The surface this binder covers combines a stretch of beta strand, a neighbouring helix and the loops around them. It belongs to a thioesterase family protein from Nonomuraea turkmeniaca, and the sequence shown may be just one domain. Every structure and binding outcome here comes from computation, with nothing measured in the laboratory.

Target: MPPRSEEHARSWLGSGFGYGKALDWRFVTGGPMELGPATVWGRLTIPLVEGEEMTPLERLAVFADSGNGVSFALDFATHVFVNVDLTISLFRAPEGEWTCMDAETVIGPSGRGLTRSTLYDETGQVGTATQTLFVAPR

Starting design, an 89-residue minibinder: LSSLSERFRTPTTLRIQRLNDPDAADDDDEAPFGFIGALMRLYFDPDDPESVELLRDFLAAIDNLEVERTFDFKGGRRIRITFTNDDAQ

In silico complex, binder last:
């Protein structure tokens, strides 16, 4: 289990919504808008549906969807990366508010990419995630 | 509900798939926001209660580990959730 950084990463902007601002991001390796693999802890600070608390499984699923975004293989300013799917494989129920992912993205020659992540809660590994990506120039 | 603990007695796979053409998406599906991040736009737009209800149902489907659900969101986004474990082969 990676130790959690004490440093808040600044959220990065999405188009008029606060997903990046809705999480407390603690990078162990990598950083926001930094290319290459990353290890990062995340905690949603607000629920997706106002007034309704999220479960650990919901939090984990939301955070794991960001695996490609934290581990860009190509510059986001010049390329579009679109998740085609998110597959999460767990061998135990996640607990708590914090999820860590250790993510890496690889781009293939035909406008496709793959992201793989190892997922942790505060007590250890809970599983893995994979995303297949559509990748194109902007 | 203790049923969630029972469902993790064996390895469990949750898959969330975009069914719409990613090249033809009407809204920004930007990293790091993926398709769940795009759904969060509905949360910050309180003028569309149907979209909020759909997001709520999507989250509930995750918690319930529903075998298969399909959701049609605004902008032509269509998402399928599937749940599989060793007992469901």
């Amino acid at each position: 289990m990676p130790p959690r950084s004490e440093e808040h990463a600044r959220s990065w902007l999405g188009s008029g919504f606060g997903y990046g601002k809705a999480l407390d991001w603690r990078f162990v390796t990598g950083g926001p808008m930094e290319l290459g693999p990353a290890t990062v802890w995340g905690r949603l600070t607000i629920p997706l549906v106002e007034g309704e608390e999220m479960t650990p499984l919901e939090r984990l699923a939301v955070f794991a969807d960001s695996g490609n975004g934290v581990s860009f293989a190509l510059d986001f300013a010049t390329h579009v990366f679109v998740n085609v799917d998110l597959t999460i494989s767990l061998f135990r129920a996640p607990e708590g508010e914090w999820t860590c992912m250790d993510a890496e993205t690889v781009i293939g020659p035909s406008g496709r990419g793959l992201t793989r992540s190892t997922l942790y809660d505060e007590t250890g590994q809970v599983g893995t995630a994979t995303q297949t990506l559509f990748v194109a120039p902007r | 509900l203790s049923s969630l603990s029972e469902r993790f007695r064996t390895p469990t796979t949750l898959r969330i798939q975009r069914l719409n053409d990613p090249d033809a998406a009407d809204d920004d599906d930007e990293a790091p926001f993926g398709f769940i991040g795009a759904l969060m736009r509905l949360y910050f737009d309180p003028d569309d209660p149907e979209s909020v209800e759909l997001l709520r149902d999507f989250l509930a489907a995750i918690d319930n580990l529903e075998v298969e659900r399909t959701f049609d969101f605004k902008g032509g986004r269509r998402i399928r959730i599937t749940f599989t474990n060793d007992d469901a082969q």

In the starting model, the binder's first strand pairs with the target strand from V84 to L90. Its third helix lies against target V62 and D65, and its fourth against target L48, L57 and E58. Every mutation is in the binder, and each design is compared with the baseline, the best design so far.

What happens with A31D and P32G, side by side in a loop?

Result: The modelled interface is about as good as before. Binder D31 rests against target F76, as the alanine did. G32 gives up the proline's packing on target W12 and G69 but makes a backbone hydrogen bond to G69, perhaps an even trade. The starting design remains the baseline.

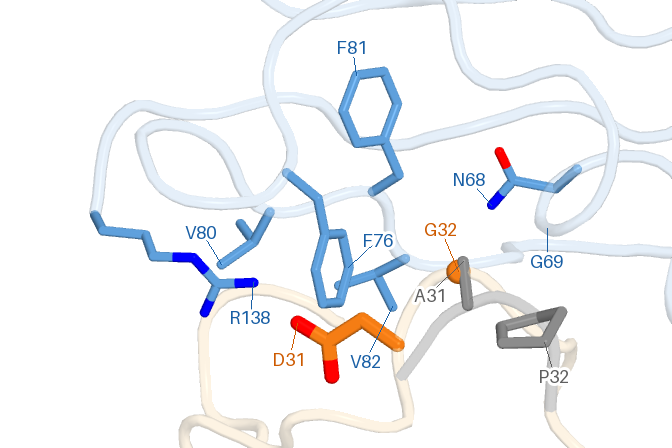
A31D and P32G near target G69, F76 and V80, with old side chains gray, new ones orange and target residues blue. Each close-up shows one of several predicted models, with close polar atoms joined by dashes; the discussion ignores those that don't recur across predictions.

What about F35R in the third helix with I62M in the fourth?

Result: The pair is expected to hurt severely and is dropped. Binder F35 lay against target N83, D85 and L86, and binder I62 against target L57, E58 and A61. The variant cannot be placed reliably, so its contacts are unknown. Either mutation could disturb the packing.

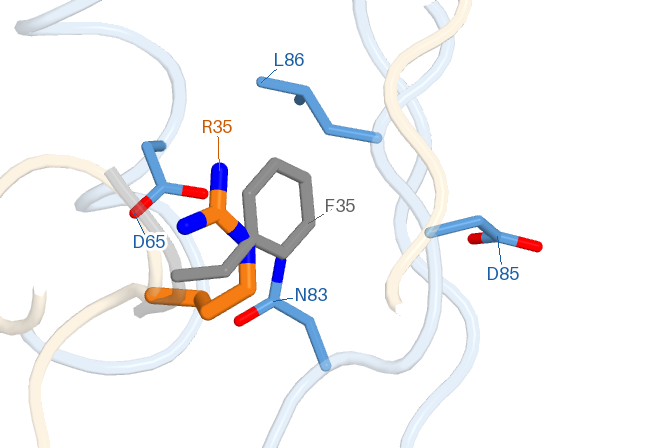
F35R with target D65, N83, D85 and L86.

How does the third helix respond to I36K and G37E?

Result: The modelled interface deteriorates sharply, and no dependable binding arrangement emerges. Binder I36 packed on target V62 and D65, while G37 just grazed D65. Lysine may put a charge where a hydrophobic group belongs, and glutamate may crowd or repel that aspartate. Neither is kept.

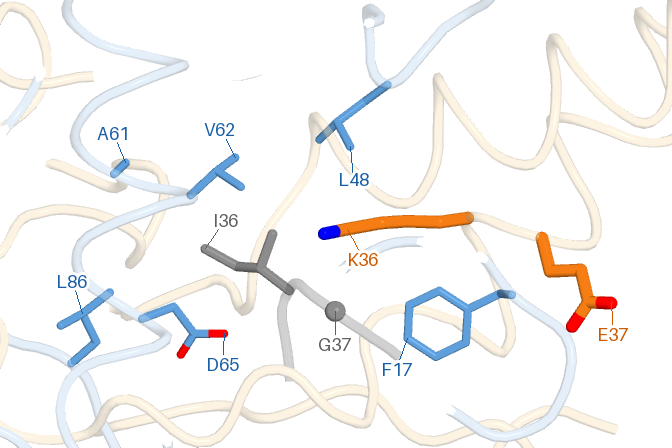
I36K and G37E, laid onto the earlier design's pose, with target V62, D65 and L86.

What do two glutamates, Q17E and A31E, do?

Result: They are expected to make little difference, and the baseline stands. Binder E17 still lies against target D85, despite their like charges. E31 leaves target F76 and only brushes L13 and F81. Binder L4 and F33 pick up packing elsewhere, with no net benefit.

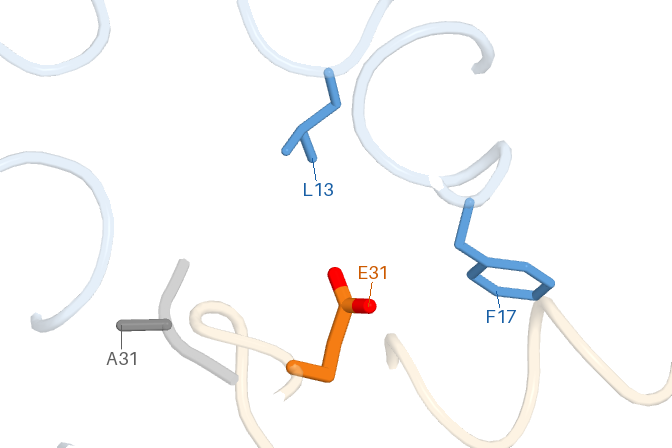
A31E near target L13 and F17, with the old binder laid onto the new pose.

And I62N on its own?

Result: This design is expected to be a far weaker binder and is discarded. The isoleucine sat against target L57 and A61, and with asparagine the binder's placement becomes uncertain. The two side chains are similar in size, so the likely problem is a polar amide in a hydrophobic spot.

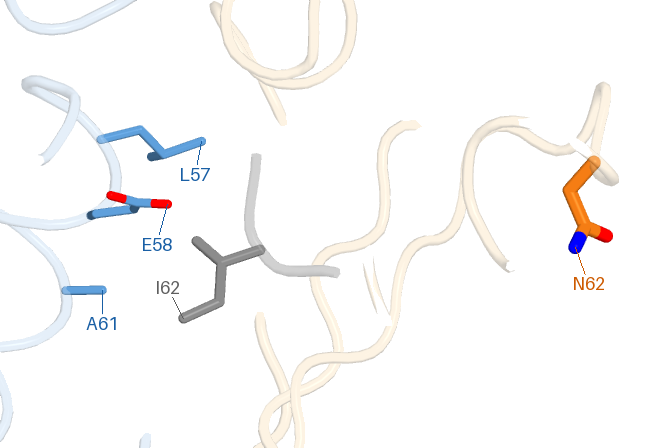
I62N, laid onto the earlier design's pose, with target L57, E58 and A61.

What follows from T12V in the first strand?

Result: The modelled interface improves, and T12V enters the baseline. Both threonine and valine make a backbone hydrogen bond with target L90, so the contacts do not explain the gain. Valine keeps the branched shape that suits a strand while replacing a hydroxyl with a methyl, which may sit better beside a leucine.

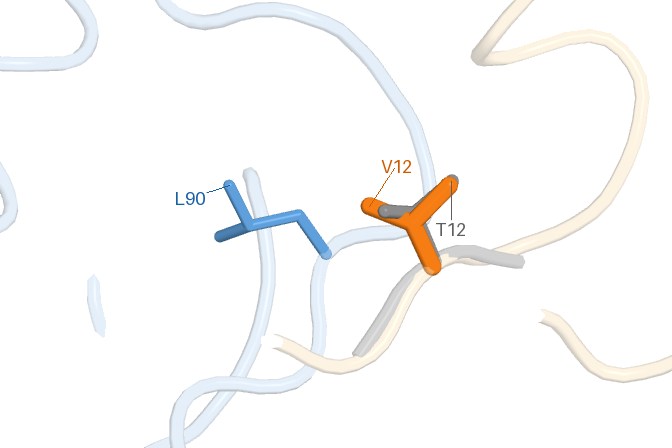
T12V beside target L90.

How do P32E and L59F fare together?

Result: The modelled interface holds level, and neither is adopted. Binder P32 had a backbone hydrogen bond to target G69 and packed on F72 and F76, whereas E32 makes only glancing contacts. Binder F59 keeps the leucine's contacts with target L48 and E58 and also reaches V62. Binder F33, L55 and I62 each lose a contact, so gains and losses may cancel.

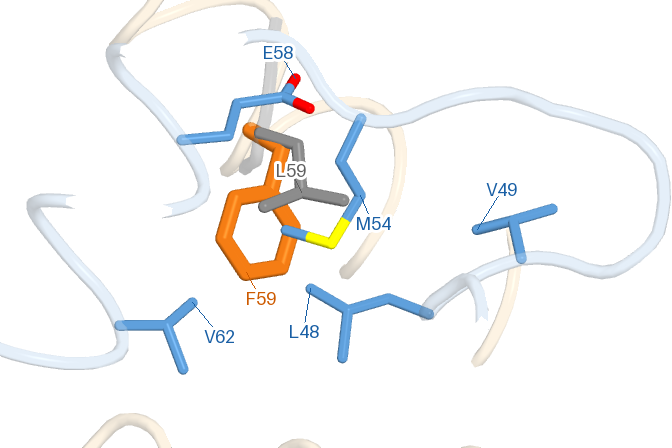
L59F among target L48, V49, M54, E58 and V62.

What if the loop before the third helix takes F33V and G34Q?

Result: This is expected to hurt badly, and the baseline is retained. Binder F33 nestled among the target's aromatic W12, F17 and Y19, while G34 skimmed target D65 and N83. The variant has no trustworthy placement. Valine may be too short for the aromatic cluster, or glutamine too bulky for the glycine's place.

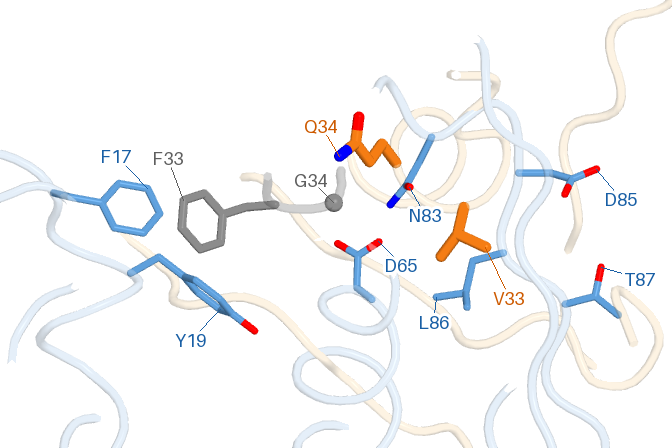
F33V and G34Q, laid onto the earlier design's pose, with target F17, Y19, D65 and N83.

Where do D29N and A31G leave the design?

Result: No real change in binding is expected, so they are left out. Binder position 29, in the second helix, has no lasting target contact as either residue. G31 only grazes target F76, where alanine packed, suggesting that this small contact contributes little.

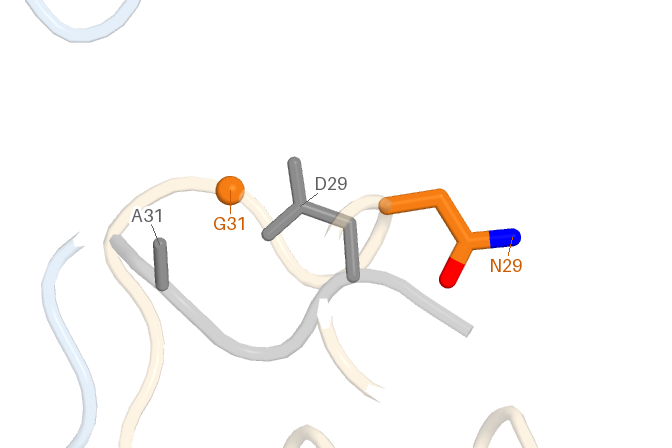
A31G and D29N, with the old binder laid onto the new pose and no target residue close enough to draw.

What comes of pairing D23K with I62Y?

Result: The modelled interface deteriorates greatly, and both are rejected. Yet binder K23 still touches target F134, and Y62 still touches target L57 and A61. Elsewhere, binder F35 gains target L86 and binder Q17 loses target D85, hardly enough to explain the drop. Tyrosine may fit poorly, given that every design replacing I62 has suffered, but the charge reversal could also matter.

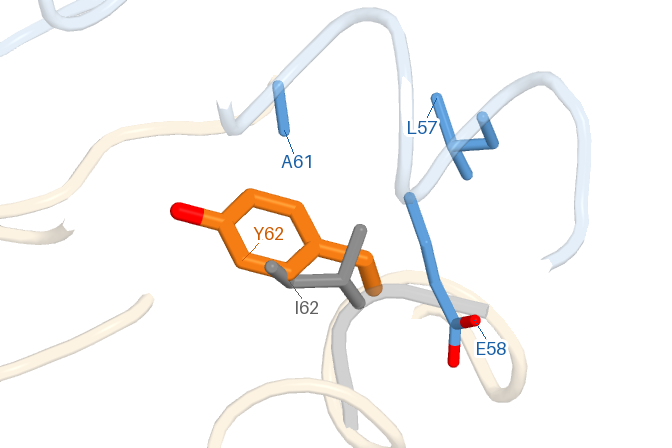
I62Y against target L57, E58 and A61.

How does the first strand take R15Y and I16M?

Result: A much weaker binder is expected, so the pair is set aside. Binder R15 formed a salt bridge with target D85, and I16 a backbone hydrogen bond with target L86. The new complex is too uncertain to read. Tyrosine cannot supply the positive charge, and methionine favors strands less than isoleucine does, so both are suspects.

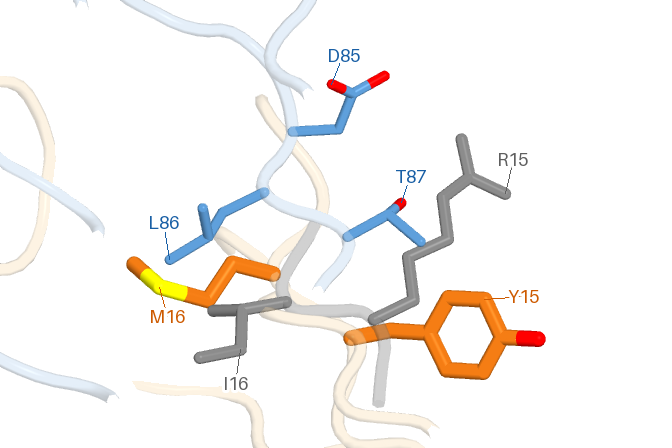
R15Y and I16M with target D85, L86 and T87.

What about F33V in combination with L14E?

Result: These mutations are expected to hurt heavily and go no further. Binder L14 paired through its backbone with target I88, and F33 met target W12, F17 and Y19; the variant finds no reliable position. F33V now appears in two poor designs, which suggests the ring matters, although it has never been changed alone.

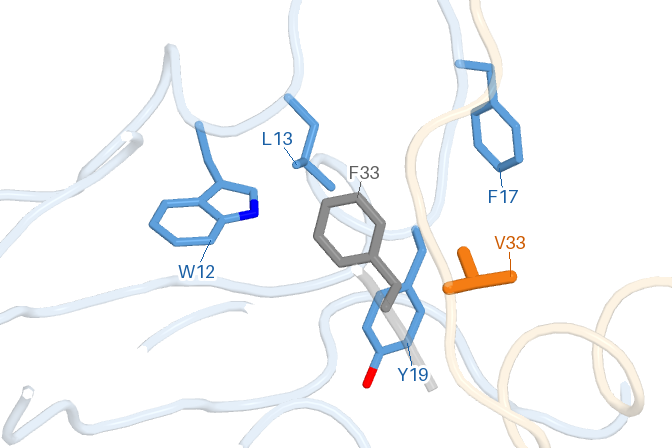
F33V with target W12, L13, F17 and Y19.

What is the effect of F35I with D63Q?

Result: This design is expected to be a stronger binder and becomes the baseline. Binder I35 preserves the backbone hydrogen bond to target D65 and the packing on N83 and D85. Binder Q63 keeps the hydrogen bond to target T55 while removing a negative charge beside target E58. Binder G37 also gains a backbone hydrogen bond to target D65, and binder R18 packs on target V82. Relief of repulsion is plausible, but the credit cannot be divided between the mutations.

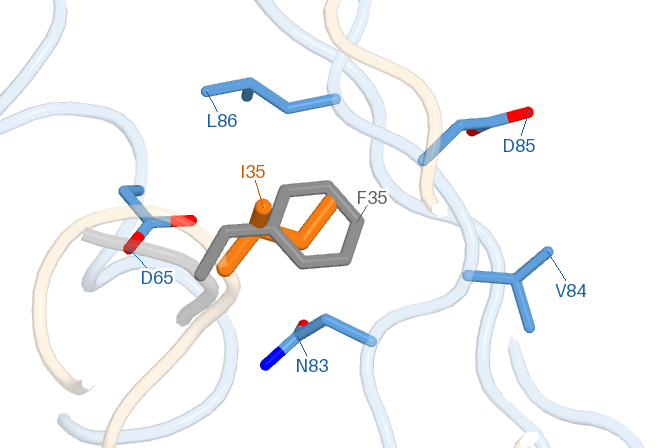
F35I with target D65, N83, V84, D85 and L86.

What does R15L do by itself?

Result: The modelled interface deteriorates drastically, so arginine stays. Leucine cannot form the salt bridge to target D85, and the binder no longer has a convincing placement. Together with the design containing R15Y, this suggests that the charge pair helps anchor the strand.

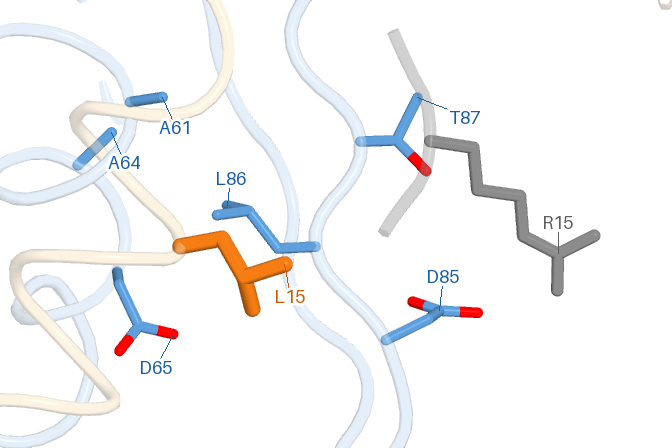
R15L, laid onto the earlier design's pose, with target D65, D85, L86 and T87.

How do two aromatic mutations, L14Y and I36F, work out?

Result: They are expected to hurt and are not retained. Binder Y14 keeps its backbone bond to target I88 and adds packing on L57, A61 and I88. Binder F36 keeps the isoleucine's contacts and reaches target L48. However, binder G37 loses its hydrogen bond to target D65. The added bulk may nudge the third helix out of place, so extra contact need not mean a better fit.

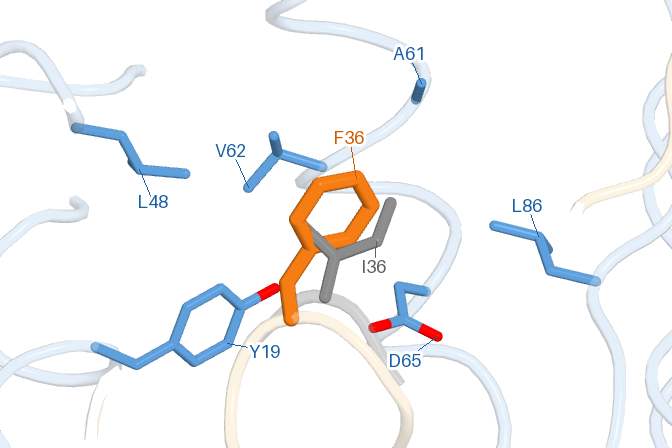
I36F among target Y19, L48, V62, D65 and L86.

What happens when A31D is made alone?

Result: The modelled interface is essentially unchanged, and the baseline keeps alanine. A light touch on target F76 becomes a light touch on target Y19. With aspartate, glutamate and glycine all tolerated, binder position 31 seems to contribute little.

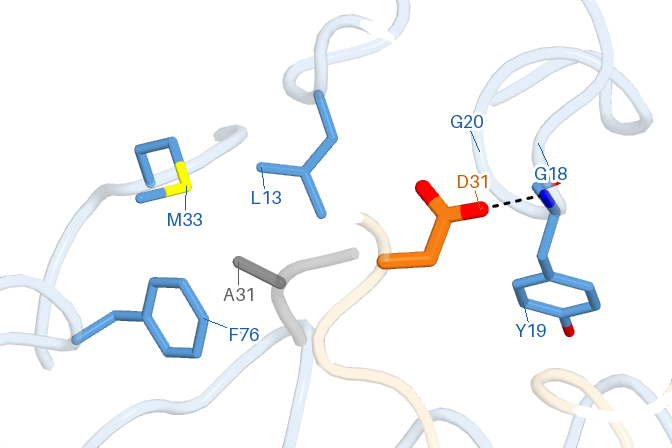
A31D near target L13, Y19 and F76.

And T13V, in the first strand?

Result: It is expected neither to help nor to hurt, and is not carried forward. Valine loses the threonine's hydrogen bond to target S89 and only skims T87, I88 and S89, while binder L14 gains packing on target I88. The hydrogen bond appears dispensable, or else the new packing offsets its loss.

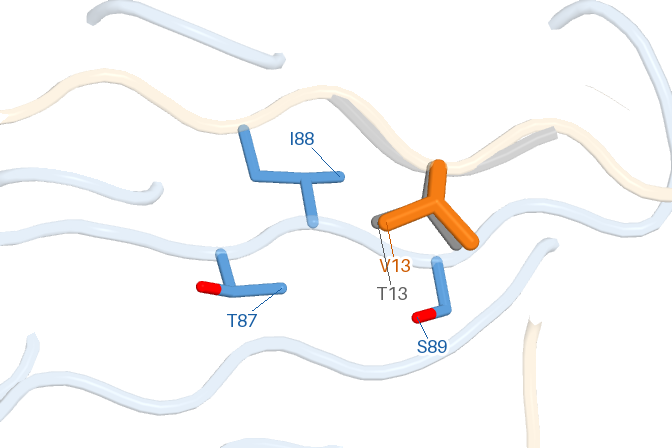
T13V opposite target T87, I88 and S89.

What do P22I in a loop and D28N in the second helix bring?

Result: The pair is expected to help, and both join the baseline. Binder position 22 moves from packing on target V82 to packing on F134, a natural partner for isoleucine. At binder position 28, a salt bridge to target R138 becomes a hydrogen bond. Binder I62 gains contact with target E58, while binder P32 loses target F72. Hydrophobic packing may drive the gain, but neither mutation is tested alone.

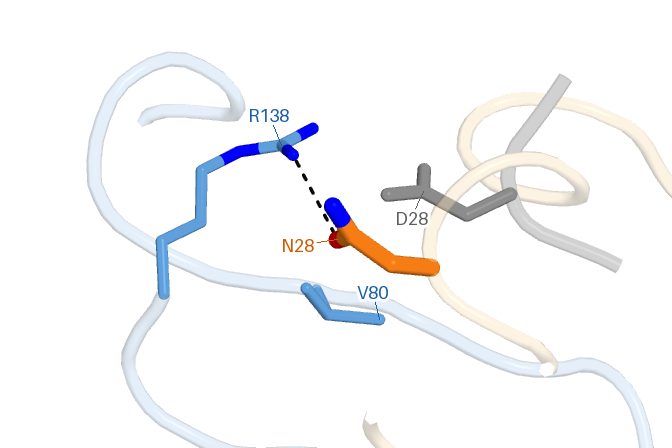
D28N near target V80 and R138, with the old binder laid onto the new pose.

How do F8M and P32G compare with this baseline?

Result: The modelled interface comes out about even, and the baseline is unchanged. Binder M8, in the first helix, covers target L90, R92 and A93 as phenylalanine did. G32 trades packing on target L13 and F76 for a backbone hydrogen bond to F81. Binder I35 gains target V84 and binder L65 loses target L57, apparently another balanced exchange.

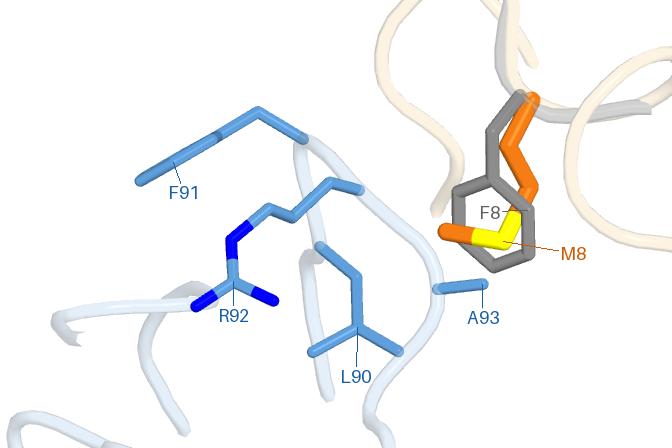
F8M against target L90, F91, R92 and A93.

The best design overall carries T12V, P22I, D28N, F35I and D63Q. It is expected to be a much stronger binder than the starting design, and its interface is predicted with confidence.

Final design: LSSLSERFRTPVTLRIQRLNDIDAADDNDEAPFGIIGALMRLYFDPDDPESVELLRDFLAAIQNLEVERTFDFKGGRRIRITFTNDDAQ

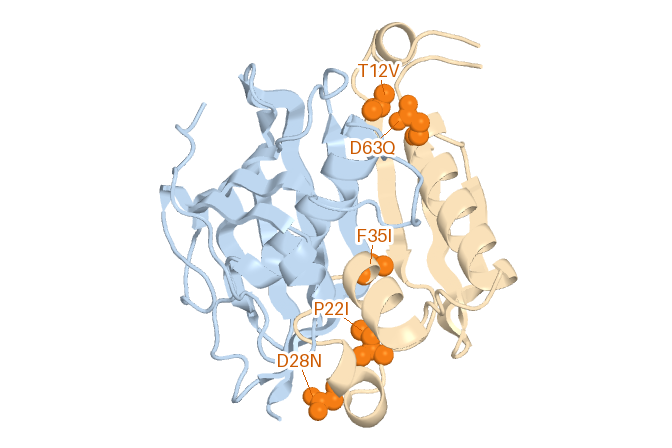
The final complex, with the target pale blue, the binder pale orange and side chains that differ from the start as orange spheres.

What, then, does this target want from a binder? The predictions favor a strand whose positions 12, 14, 16 and 18 make backbone hydrogen bonds to target L90, I88, L86 and V84. Valine is preferred to threonine at binder position 12, and arginine belongs at 15 to meet target D85. They also favor isoleucine at binder position 62, beside target A61. With less certainty, since these were changed only in pairs, they favor an aromatic ring at 33 near target F17, and isoleucines at 35 and 36 followed by glycine at 37, with that backbone bonding to target D65.

Around this core, the models favor neutral glutamine at binder position 63 near target E58, isoleucine at 22 against target F134 and asparagine at 28 facing target R138, each supported as part of a pair. Binder positions 31 and 32 tolerate variety. The changes to avoid, by these predictions, are losing the charge of binder R15 and putting a polar residue at 62, with added caution about charge or extra bulk at binder positions 14 and 35 to 37.